Scientist: The target is filamentous hemagglutinin from Pseudomonadaceae, possibly just one domain of it.

Its sequence is: MPRIDVVSLVGSAVPAELRADGHMACWLLMVDGQPKAGPFASREAALACQAVWLLSTAARREGDSLLA

The starting design, an 89-residue minibinder, is: SAQTEFEAALKRFTDNMFIVLENPGLTLKEFLEIESSIKKDYKLMLEILKNNPIESKLTKEEFVEKFDFLMGELGEQHKKVVARDKANQ

Backbone model:
């Protein structure tokens, strides 16, 4: 099962475009240590994306069938 | 089979959920059409999970938790799309 993490970036780590809009924090979706989505301006957007990624990989059909 | 039906509904649900959460420019009409499909698949998946064993990486409770969380986020997006549509009139 892939590791799907939401990580926060704060302060100077926030991309300049978002900081210019007043965002002092943003969130990235990380899959197996690789950034796959984001940066998101809200934590809820990142958590929603995380939930969709988790659900999309939850079925056993492809992984189990191919390995057998 | 219940397994195949669940997997198909789950794929439709996740694909459609991604569309509505990641595309802020959807018109109200487009959003409502996709939302209707999401709600249908949500109800279908809950019914399947209630009545059938399903092989998966998540438990029934974990699925329901994620479904309910996403349906809440869908509701918040609904409010935003309606407000934007009203502001554009």
């Amino acid at each position: 099962m892939p590791r799907i993490d939401v990580v926060s970036l704060v302060g100077s780590a926030v991309p300049a475009e978002l900081r210019a809009d007043g965002h002092m924090a943003c969130w990235l979706l990380m899959v197996d240590g690789q950034p796959k989505a984001g940066p998101f301006a809200s934590r809820e957007a990142a958590l929603a994306c995380q939930a969709v990624w988790l659900l999309s990989t939850a079925a056993r059909r492809e992984g189990d069938s191919l390995l057998a | 089979s219940a397994q195949t039906e669940f997997e198909a509904a789950l794929k439709r649900f996740t694909d459609n959920m991604f569309i509505v959460l990641e595309n802020p420019g959807l018109t109200l009409k487009e959003f409502l059409e996709i939302e209707s499909s999401i709600k249908k698949d949500y109800k279908l998946m809950l019914e399947i999970l209630k009545n059938n064993p399903i092989e998966s990486k998540l438990t029934k409770e974990e699925f329901v938790e994620k479904f309910d969380f996403l349906m809440g986020e869908l509701g918040e997006q609904h409010k935003k799309v309606v407000a934007r549509d009203k502001a554009n009139q």

Where do they meet?

Colleague: Mainly along a target helix running from Glu44 to Ala58, rich in alanine and other nonpolar residues, and at nearby loops. The binder covers this site with helices 1 and 3 and a loop. All the structures, and every verdict on whether binding rises, falls or holds, are computed rather than measured.

Scientist: The first trial changes binder leucine 21 to isoleucine and phenylalanine 63 to threonine. What happens?

Colleague: The pair is expected to help greatly and becomes the running best. In helix 1, Leu21 only grazes target Ala48 and Val52, whereas Ile21 sits against Ala48 and Cys49. Binder Phe18 also gains target Cys49 and Val52, though binder Glu7 loses Ala59. In helix 3, Phe63 rests on target Leu55 and Ala58, while Thr63 just brushes Leu55. Helix 1 may seat better, but neither replacement can be credited alone.

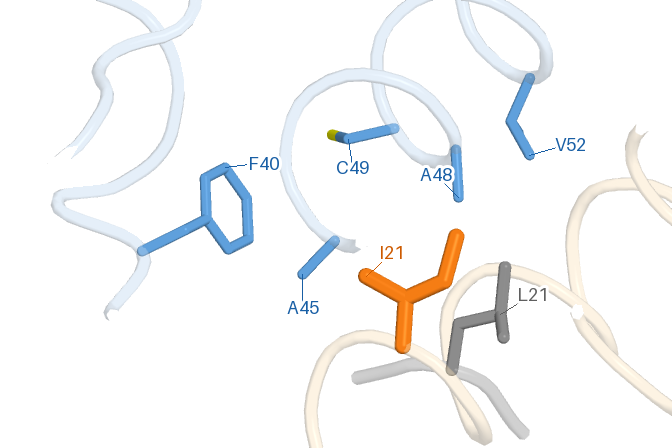
Binder leucine 21 to isoleucine, with the old side chain gray, the new one orange, and target residues including Ala48, Cys49 and Val52 blue. These views use one predicted model apiece and draw its polar contacts as dashes; the discussion ignores those that don't recur across predictions.

Scientist: What about binder lysine 66 to alanine?

Colleague: That is expected to hurt badly. Lys66, in helix 3, lies against target Ala51 and Leu55, and with alanine no reliable binding arrangement is predicted. Lysine's long hydrocarbon stem probably supplies packing that a methyl group cannot.

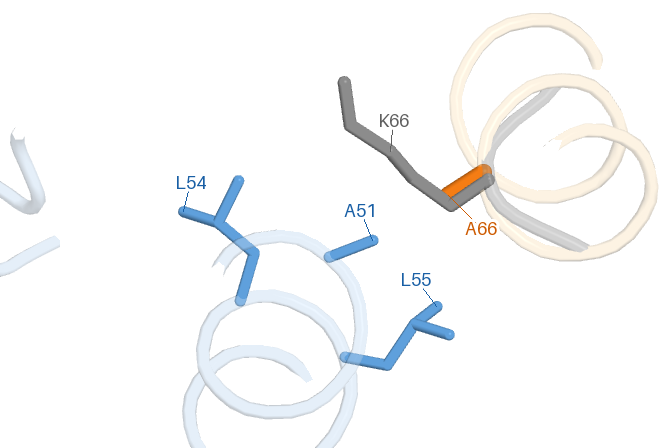
Binder lysine 66 to alanine, overlaid on the earlier pose beside target Ala51, Leu54 and Leu55.

Scientist: And threonine 14 to phenylalanine with glutamate 22 to tryptophan, both in binder helix 1?

Colleague: They are expected to hurt severely. Thr14 contacts target Val52 and hydrogen-bonds to Ser56, while Glu22 skims target Phe40. The variant cannot be placed with confidence, so crowding by the new rings is only an inference.

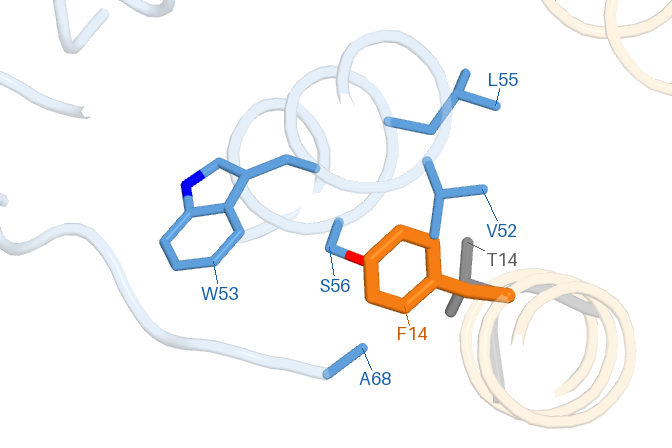
Binder threonine 14 to phenylalanine, overlaid on the earlier pose near target Val52, Leu55 and Ser56.

Scientist: How do binder glutamate 7 to aspartate and glutamate 22 to leucine fare?

Colleague: They are expected to help, and both join the running best. Asp7 preserves the salt bridge to target Arg61. Leu22 settles onto target Phe40, which glutamate hardly reaches, and binder Lys66 gains target Leu54. A nonpolar partner plausibly suits that aromatic ring, although the trial doesn't separate the replacements.

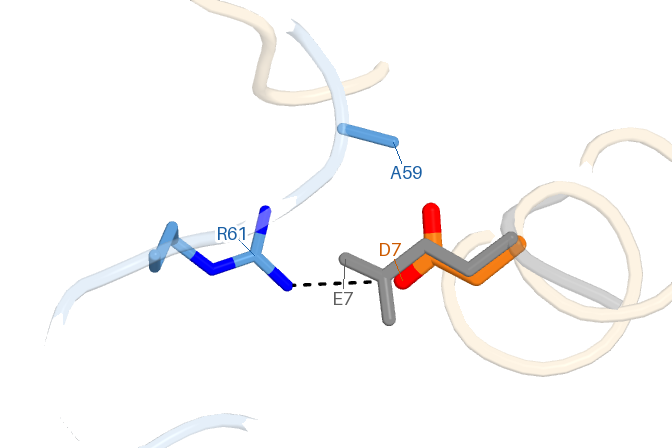
Binder glutamate 7 to aspartate, with target Ala59 and Arg61.

Scientist: Next, binder leucine 58 to isoleucine and leucine 70 to proline?

Colleague: This combination is expected to hurt greatly. Leu58, in the loop, contacts target Ala58, and Leu70, in helix 3, covers target Ala48, Ala51 and Val52. No dependable complex emerges afterward. Proline lacks the backbone hydrogen that helical bonding needs, making it the likelier, though unproven, cause.

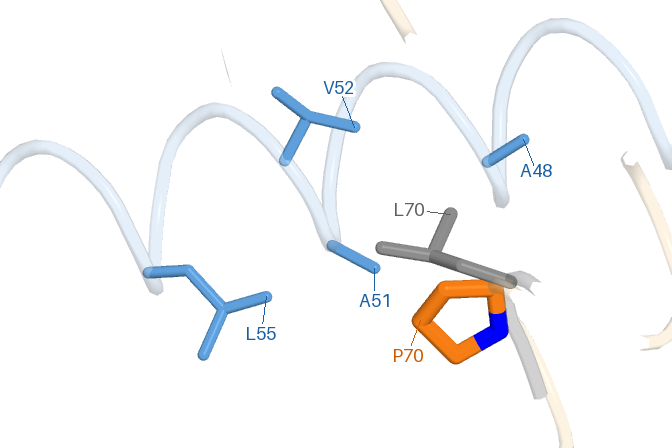
Binder leucine 70 to proline, overlaid on the earlier pose by target Ala48, Ala51 and Val52.

Scientist: What of binder glutamate 55 to asparagine with phenylalanine 69 to isoleucine?

Colleague: They are expected to hurt. Loop position 55 has no lasting target contact either way. In helix 3, Phe69 lies across target Leu47, Ala48 and Ala51, but Ile69 only brushes the alanines, perhaps lacking the ring's reach. Binder Glu73 gains target Ala48, while binder Leu10 loses Ala59.

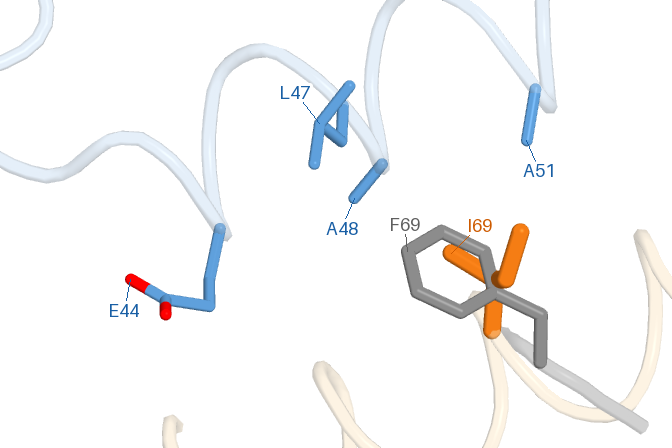
Binder phenylalanine 69 to isoleucine, with target Leu47, Ala48 and Ala51.

Scientist: And binder lysine 11 to leucine with phenylalanine 69 to leucine?

Colleague: These too are expected to hurt. Leu11, in helix 1, reaches target Ala59 and Arg60, where lysine has no stable contact. But Leu69 retains only target Ala48, and binder Lys57 loses its packing against Ala58, though binder Glu73 gains Ala48. Both paired trials suggest that the aromatic ring at 69 matters.

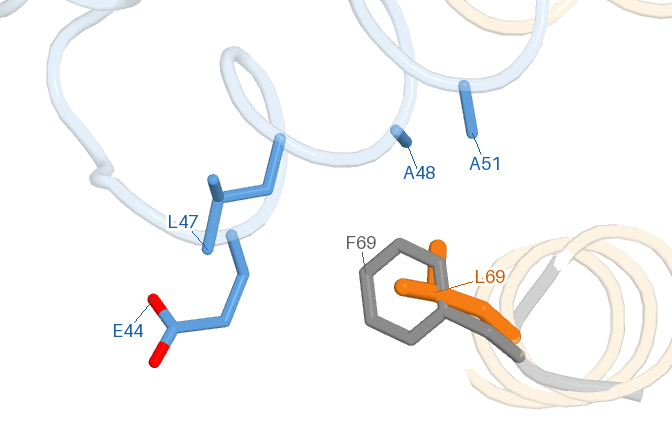
Binder phenylalanine 69 to leucine, with target Leu47, Ala48 and Ala51.

Scientist: What comes of binder leucine 22 to tryptophan and lysine 57 to tyrosine?

Colleague: They are expected to hurt a great deal. Trp22 keeps target Phe40 and adds Cys49, while Tyr57 keeps target Met1 and Ala58 and adds Arg61. However, binder Thr14, Met17 and Phe18 lose target Ser56, Val52 and Trp53, respectively. Extra bulk at the edges may unseat the middle of helix 1.

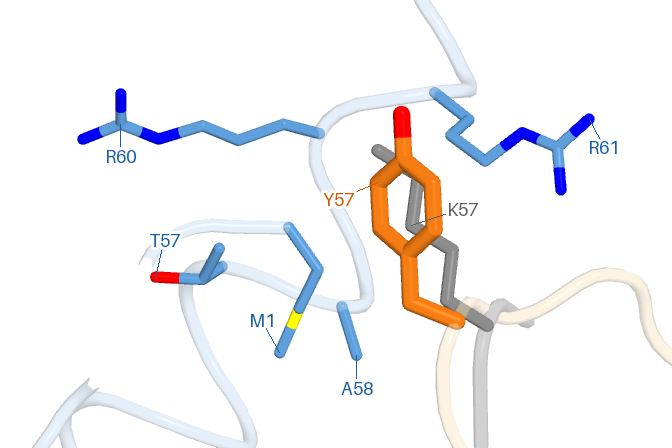
Binder lysine 57 to tyrosine, with target Met1, Ala58 and Arg61.

Scientist: How about binder glutamine 3 to aspartate and lysine 66 to valine?

Colleague: The pair is expected to hurt. Asp3 gives up a faint contact with target Arg61, and Val66 meets target Ala51 and Leu55 instead of Leu54 and Leu55. Binder Phe13 gains target Leu55, but binder Leu10 and Thr14 lose Ala59 and Ser56. As with alanine, a shorter side chain at 66 may be the problem.

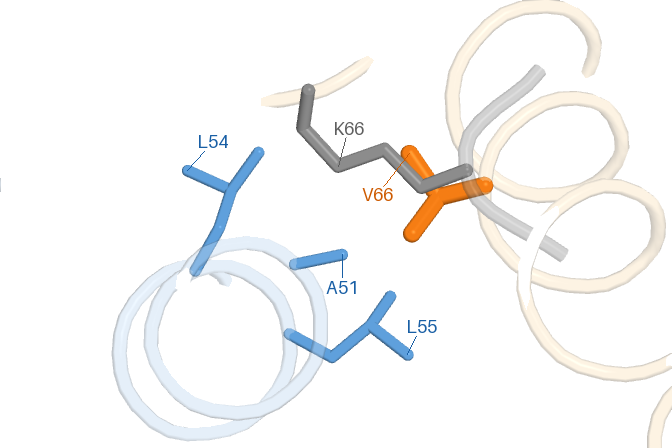
Binder lysine 66 to valine, with target Ala51, Leu54 and Leu55.

Scientist: Binder threonine 14 to tryptophan, by itself?

Colleague: It is expected to hurt sharply. Thr14 nestles against target Val52, Leu55 and Ser56, and the tryptophan variant has no trustworthy placement. This isolates position 14 and suggests there is too little room for a large ring.

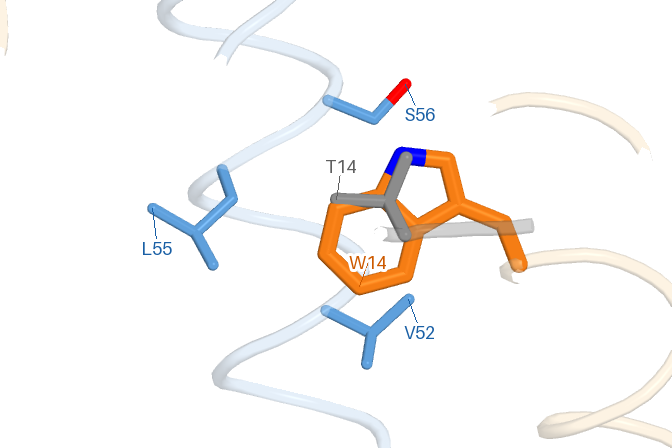
Binder threonine 14 to tryptophan, overlaid on the earlier pose against target Val52, Leu55 and Ser56.

Scientist: What about binder lysine 11 to glutamate, with threonine 63 back to phenylalanine?

Colleague: Binding is expected to stay about level, so the running best stands. Glu11 newly grazes target Ala59, and Phe63 again rests on target Leu55 and Ala58. Binder Leu10, Phe18 and Ile21 gain contacts, while Lys57 and Lys66 lose some. This hints that Ile21 matters more than Thr63 in the first trial.

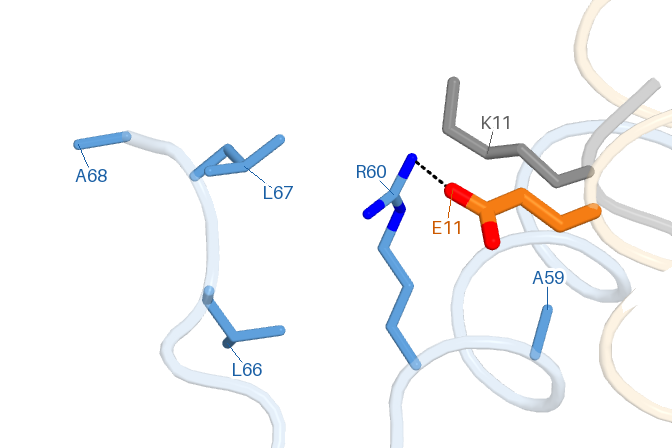
Binder lysine 11 to glutamate, with target Ala59 and Arg60.

Scientist: And binder glutamate 55 to aspartate?

Colleague: It is expected to make little difference and isn't kept. Neither loop residue holds a consistent target contact in this comparison, and the negative charge is preserved.

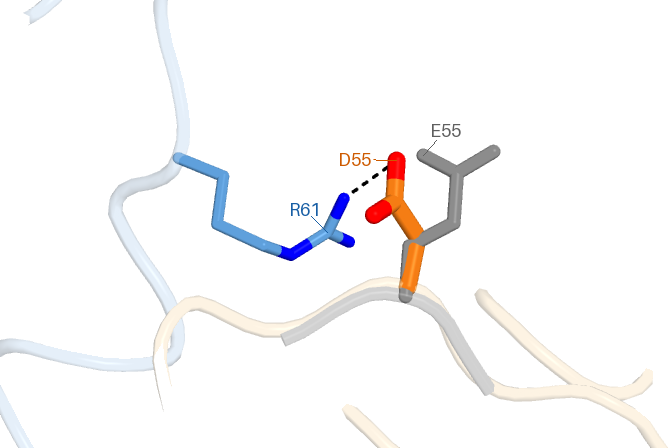
Binder glutamate 55 to aspartate, with target Arg61.

Scientist: How does binder glutamate 73 to tryptophan fare?

Colleague: This replacement is expected to help, and it enters the running best. Glu73, in helix 3, only skims target Glu44 and Ala48, whereas Trp73 spreads over Glu44, Ala45 and Ala48. Small alanines probably leave room for a broad ring, and removing a negative charge near target Glu44 may contribute. Binder Ile21 gains target Val52, while binder Lys66 loses Leu54.

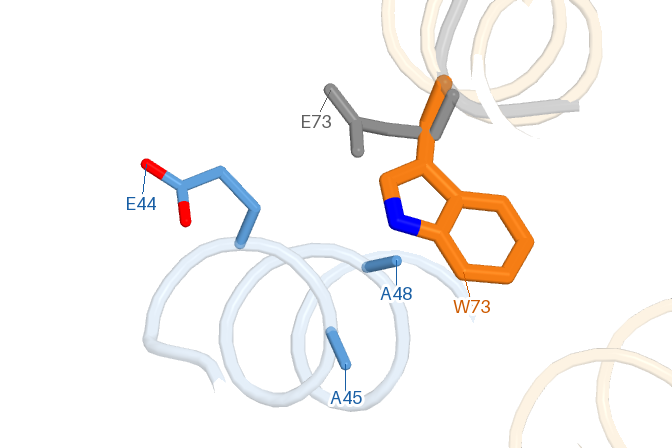
Binder glutamate 73 to tryptophan, with target Glu44, Ala45 and Ala48.

Scientist: Next, binder leucine 22 to phenylalanine and glutamate 33 to lysine?

Colleague: No real change is expected, and neither is carried forward. Phe22 keeps target Phe40 and adds Ala37 and Cys49, while position 33, in helix 2, stays out of regular contact. The contacts don't explain why the wider coverage brings no gain.

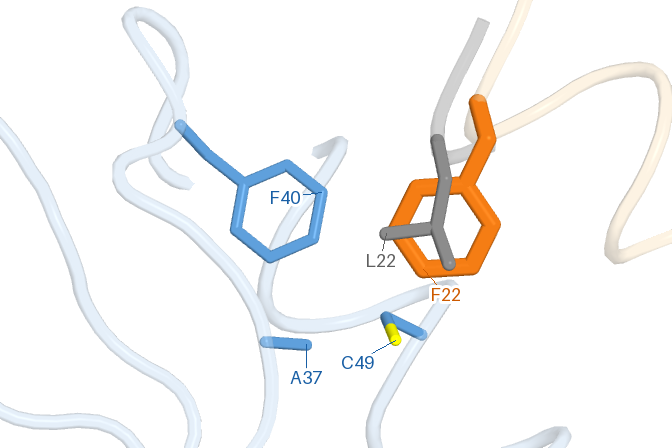
Binder leucine 22 to phenylalanine, with target Ala37, Phe40 and Cys49.

Scientist: What about binder threonine 63 to phenylalanine with tryptophan 73 to arginine?

Colleague: Together they are expected to hurt. Phe63 regains its packing against target Leu55 and Ala58, but Arg73 retains only target Glu44. Binder Lys57 also loses its packing and backbone hydrogen bond with target Ala58. Since Phe63 is tolerated in an earlier pair, uncovering the target's Ala45 and Ala48 is the likelier cause.

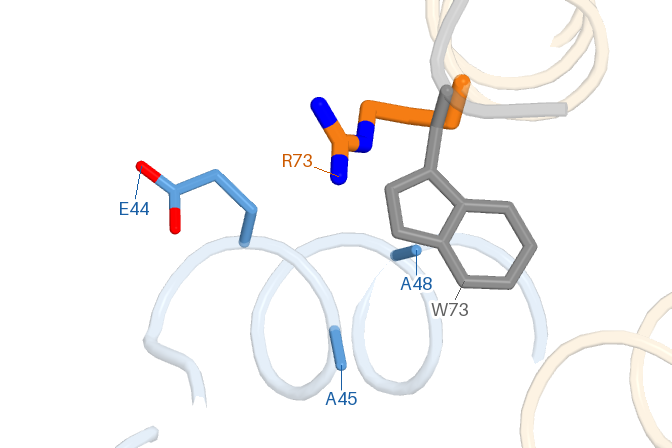
Binder tryptophan 73 to arginine, with target Glu44, Ala45 and Ala48.

Scientist: And binder phenylalanine 18 to methionine?

Colleague: That is expected to be roughly neutral, so Phe18 stays. Methionine keeps target Cys49 and Val52 but not Trp53, and binder Thr14, Ile21 and Leu22 lose target Ser56, Val52 and Phe40. A flexible nonpolar chain may suffice, though it is unclear why those losses cost so little.

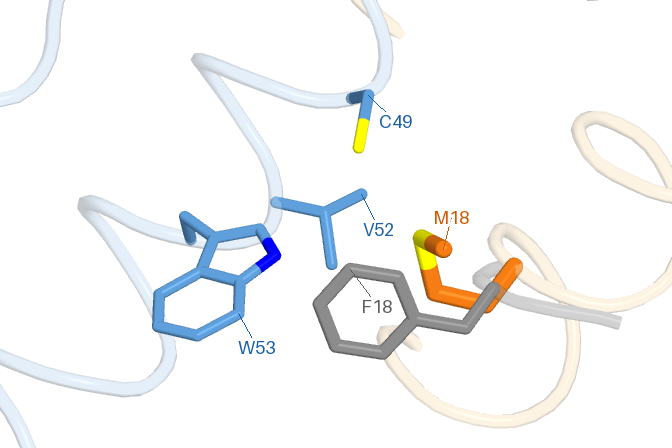
Binder phenylalanine 18 to methionine, with target Cys49, Val52 and Trp53.

Scientist: What does binder lysine 57 to isoleucine do?

Colleague: It is expected to leave binding much the same and isn't adopted. Ile57 still meets target Met1 and Ala58 and adds Arg61, but lacks the backbone hydrogen bond to Ala58. The gain and loss may cancel.

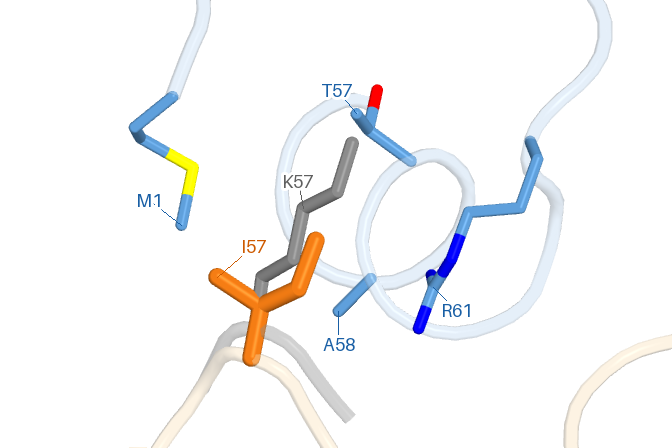
Binder lysine 57 to isoleucine, with target Met1, Ala58 and Arg61.

Scientist: How about binder leucine 70 to asparagine?

Colleague: Little change is expected, and Leu70 remains. Its packing against target Ala48, Ala51 and Val52 gives way to light contact with those residues and Leu55, and binder Ile21 loses Val52. That tolerance suggests the earlier proline variant suffers from something beyond lost packing, such as a disrupted helix.

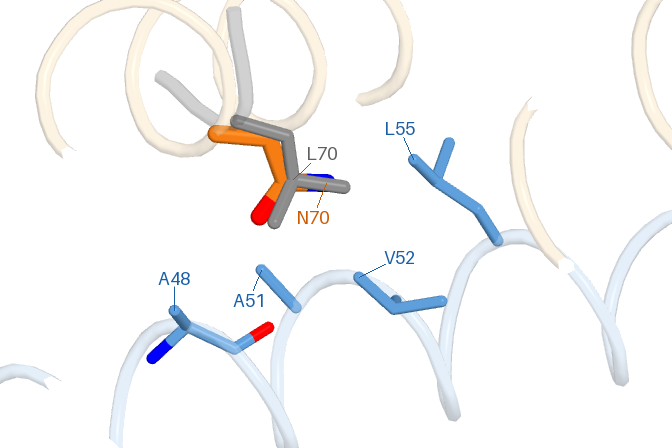
Binder leucine 70 to asparagine, with target Ala48, Ala51, Val52 and Leu55.

Scientist: And binder threonine 14 to tyrosine with isoleucine 21 to tyrosine?

Colleague: They are expected to hurt heavily. Thr14 fits against target Val52 and Ser56, and Ile21 against target Phe40, Ala48, Cys49 and Val52. With the tyrosines, no convincing complex is predicted. Crowding would match the other rings tried at 14, leaving the effect of Tyr21 unknown.

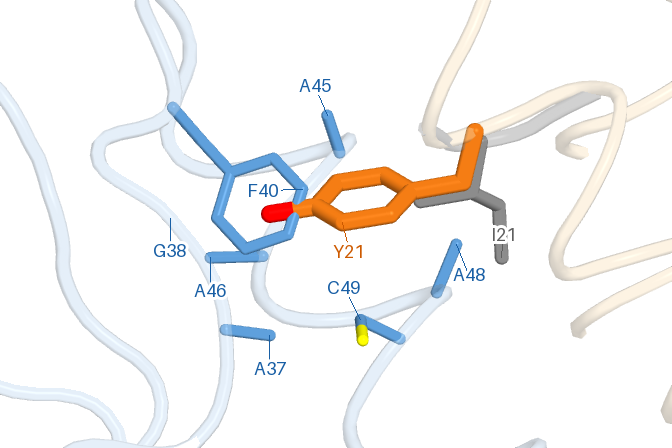
Binder isoleucine 21 to tyrosine, overlaid on the earlier pose near target Phe40, Ala48 and Cys49.

Scientist: Which design comes out best overall?

Colleague: The one carrying Asp7, Ile21, Leu22, Thr63 and Trp73. It is predicted to bind far better than the start, with a confidently modelled interface.

Its sequence is: SAQTEFDAALKRFTDNMFIVILNPGLTLKEFLEIESSIKKDYKLMLEILKNNPIESKLTKEETVEKFDFLMGWLGEQHKKVVARDKANQ

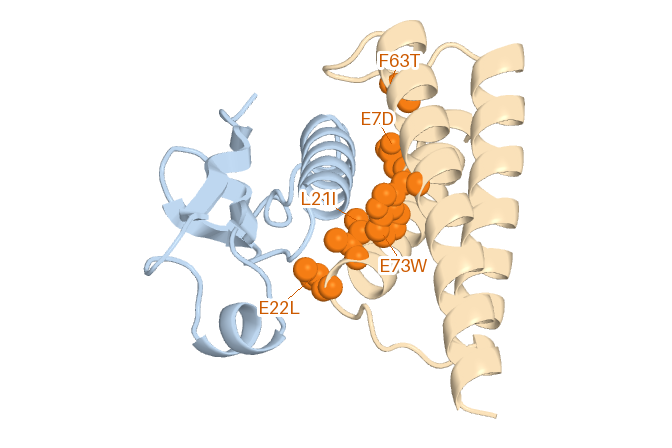
The whole final complex, with the target pale blue, the binder pale orange, and side chains that differ from the start as orange spheres.

Scientist: So what does this target want from a binder?

Colleague: The predictions favor close nonpolar coverage of its helix. On binder helix 1, that means small Thr14 against target Val52 and Ser56, phenylalanine or methionine at 18, Ile21 by target Ala48 and Cys49, and leucine or phenylalanine at 22 against target Phe40. On binder helix 3, they favor long Lys66 beside target Leu55, aromatic Phe69 over Leu47 and Ala51, and broad Trp73 over Glu44, Ala45 and Ala48. Binder positions 55, 57, 63 and 70 tolerate some variation.

They disfavor large rings at binder position 14 and shortening at 66. On the evidence of paired replacements, they also disfavor losing the ring at 69, proline at 70, arginine at 73, and tryptophan at 22 together with tyrosine at 57. Added bulk seems useful where the target leaves room for it and the neighbouring contacts largely survive.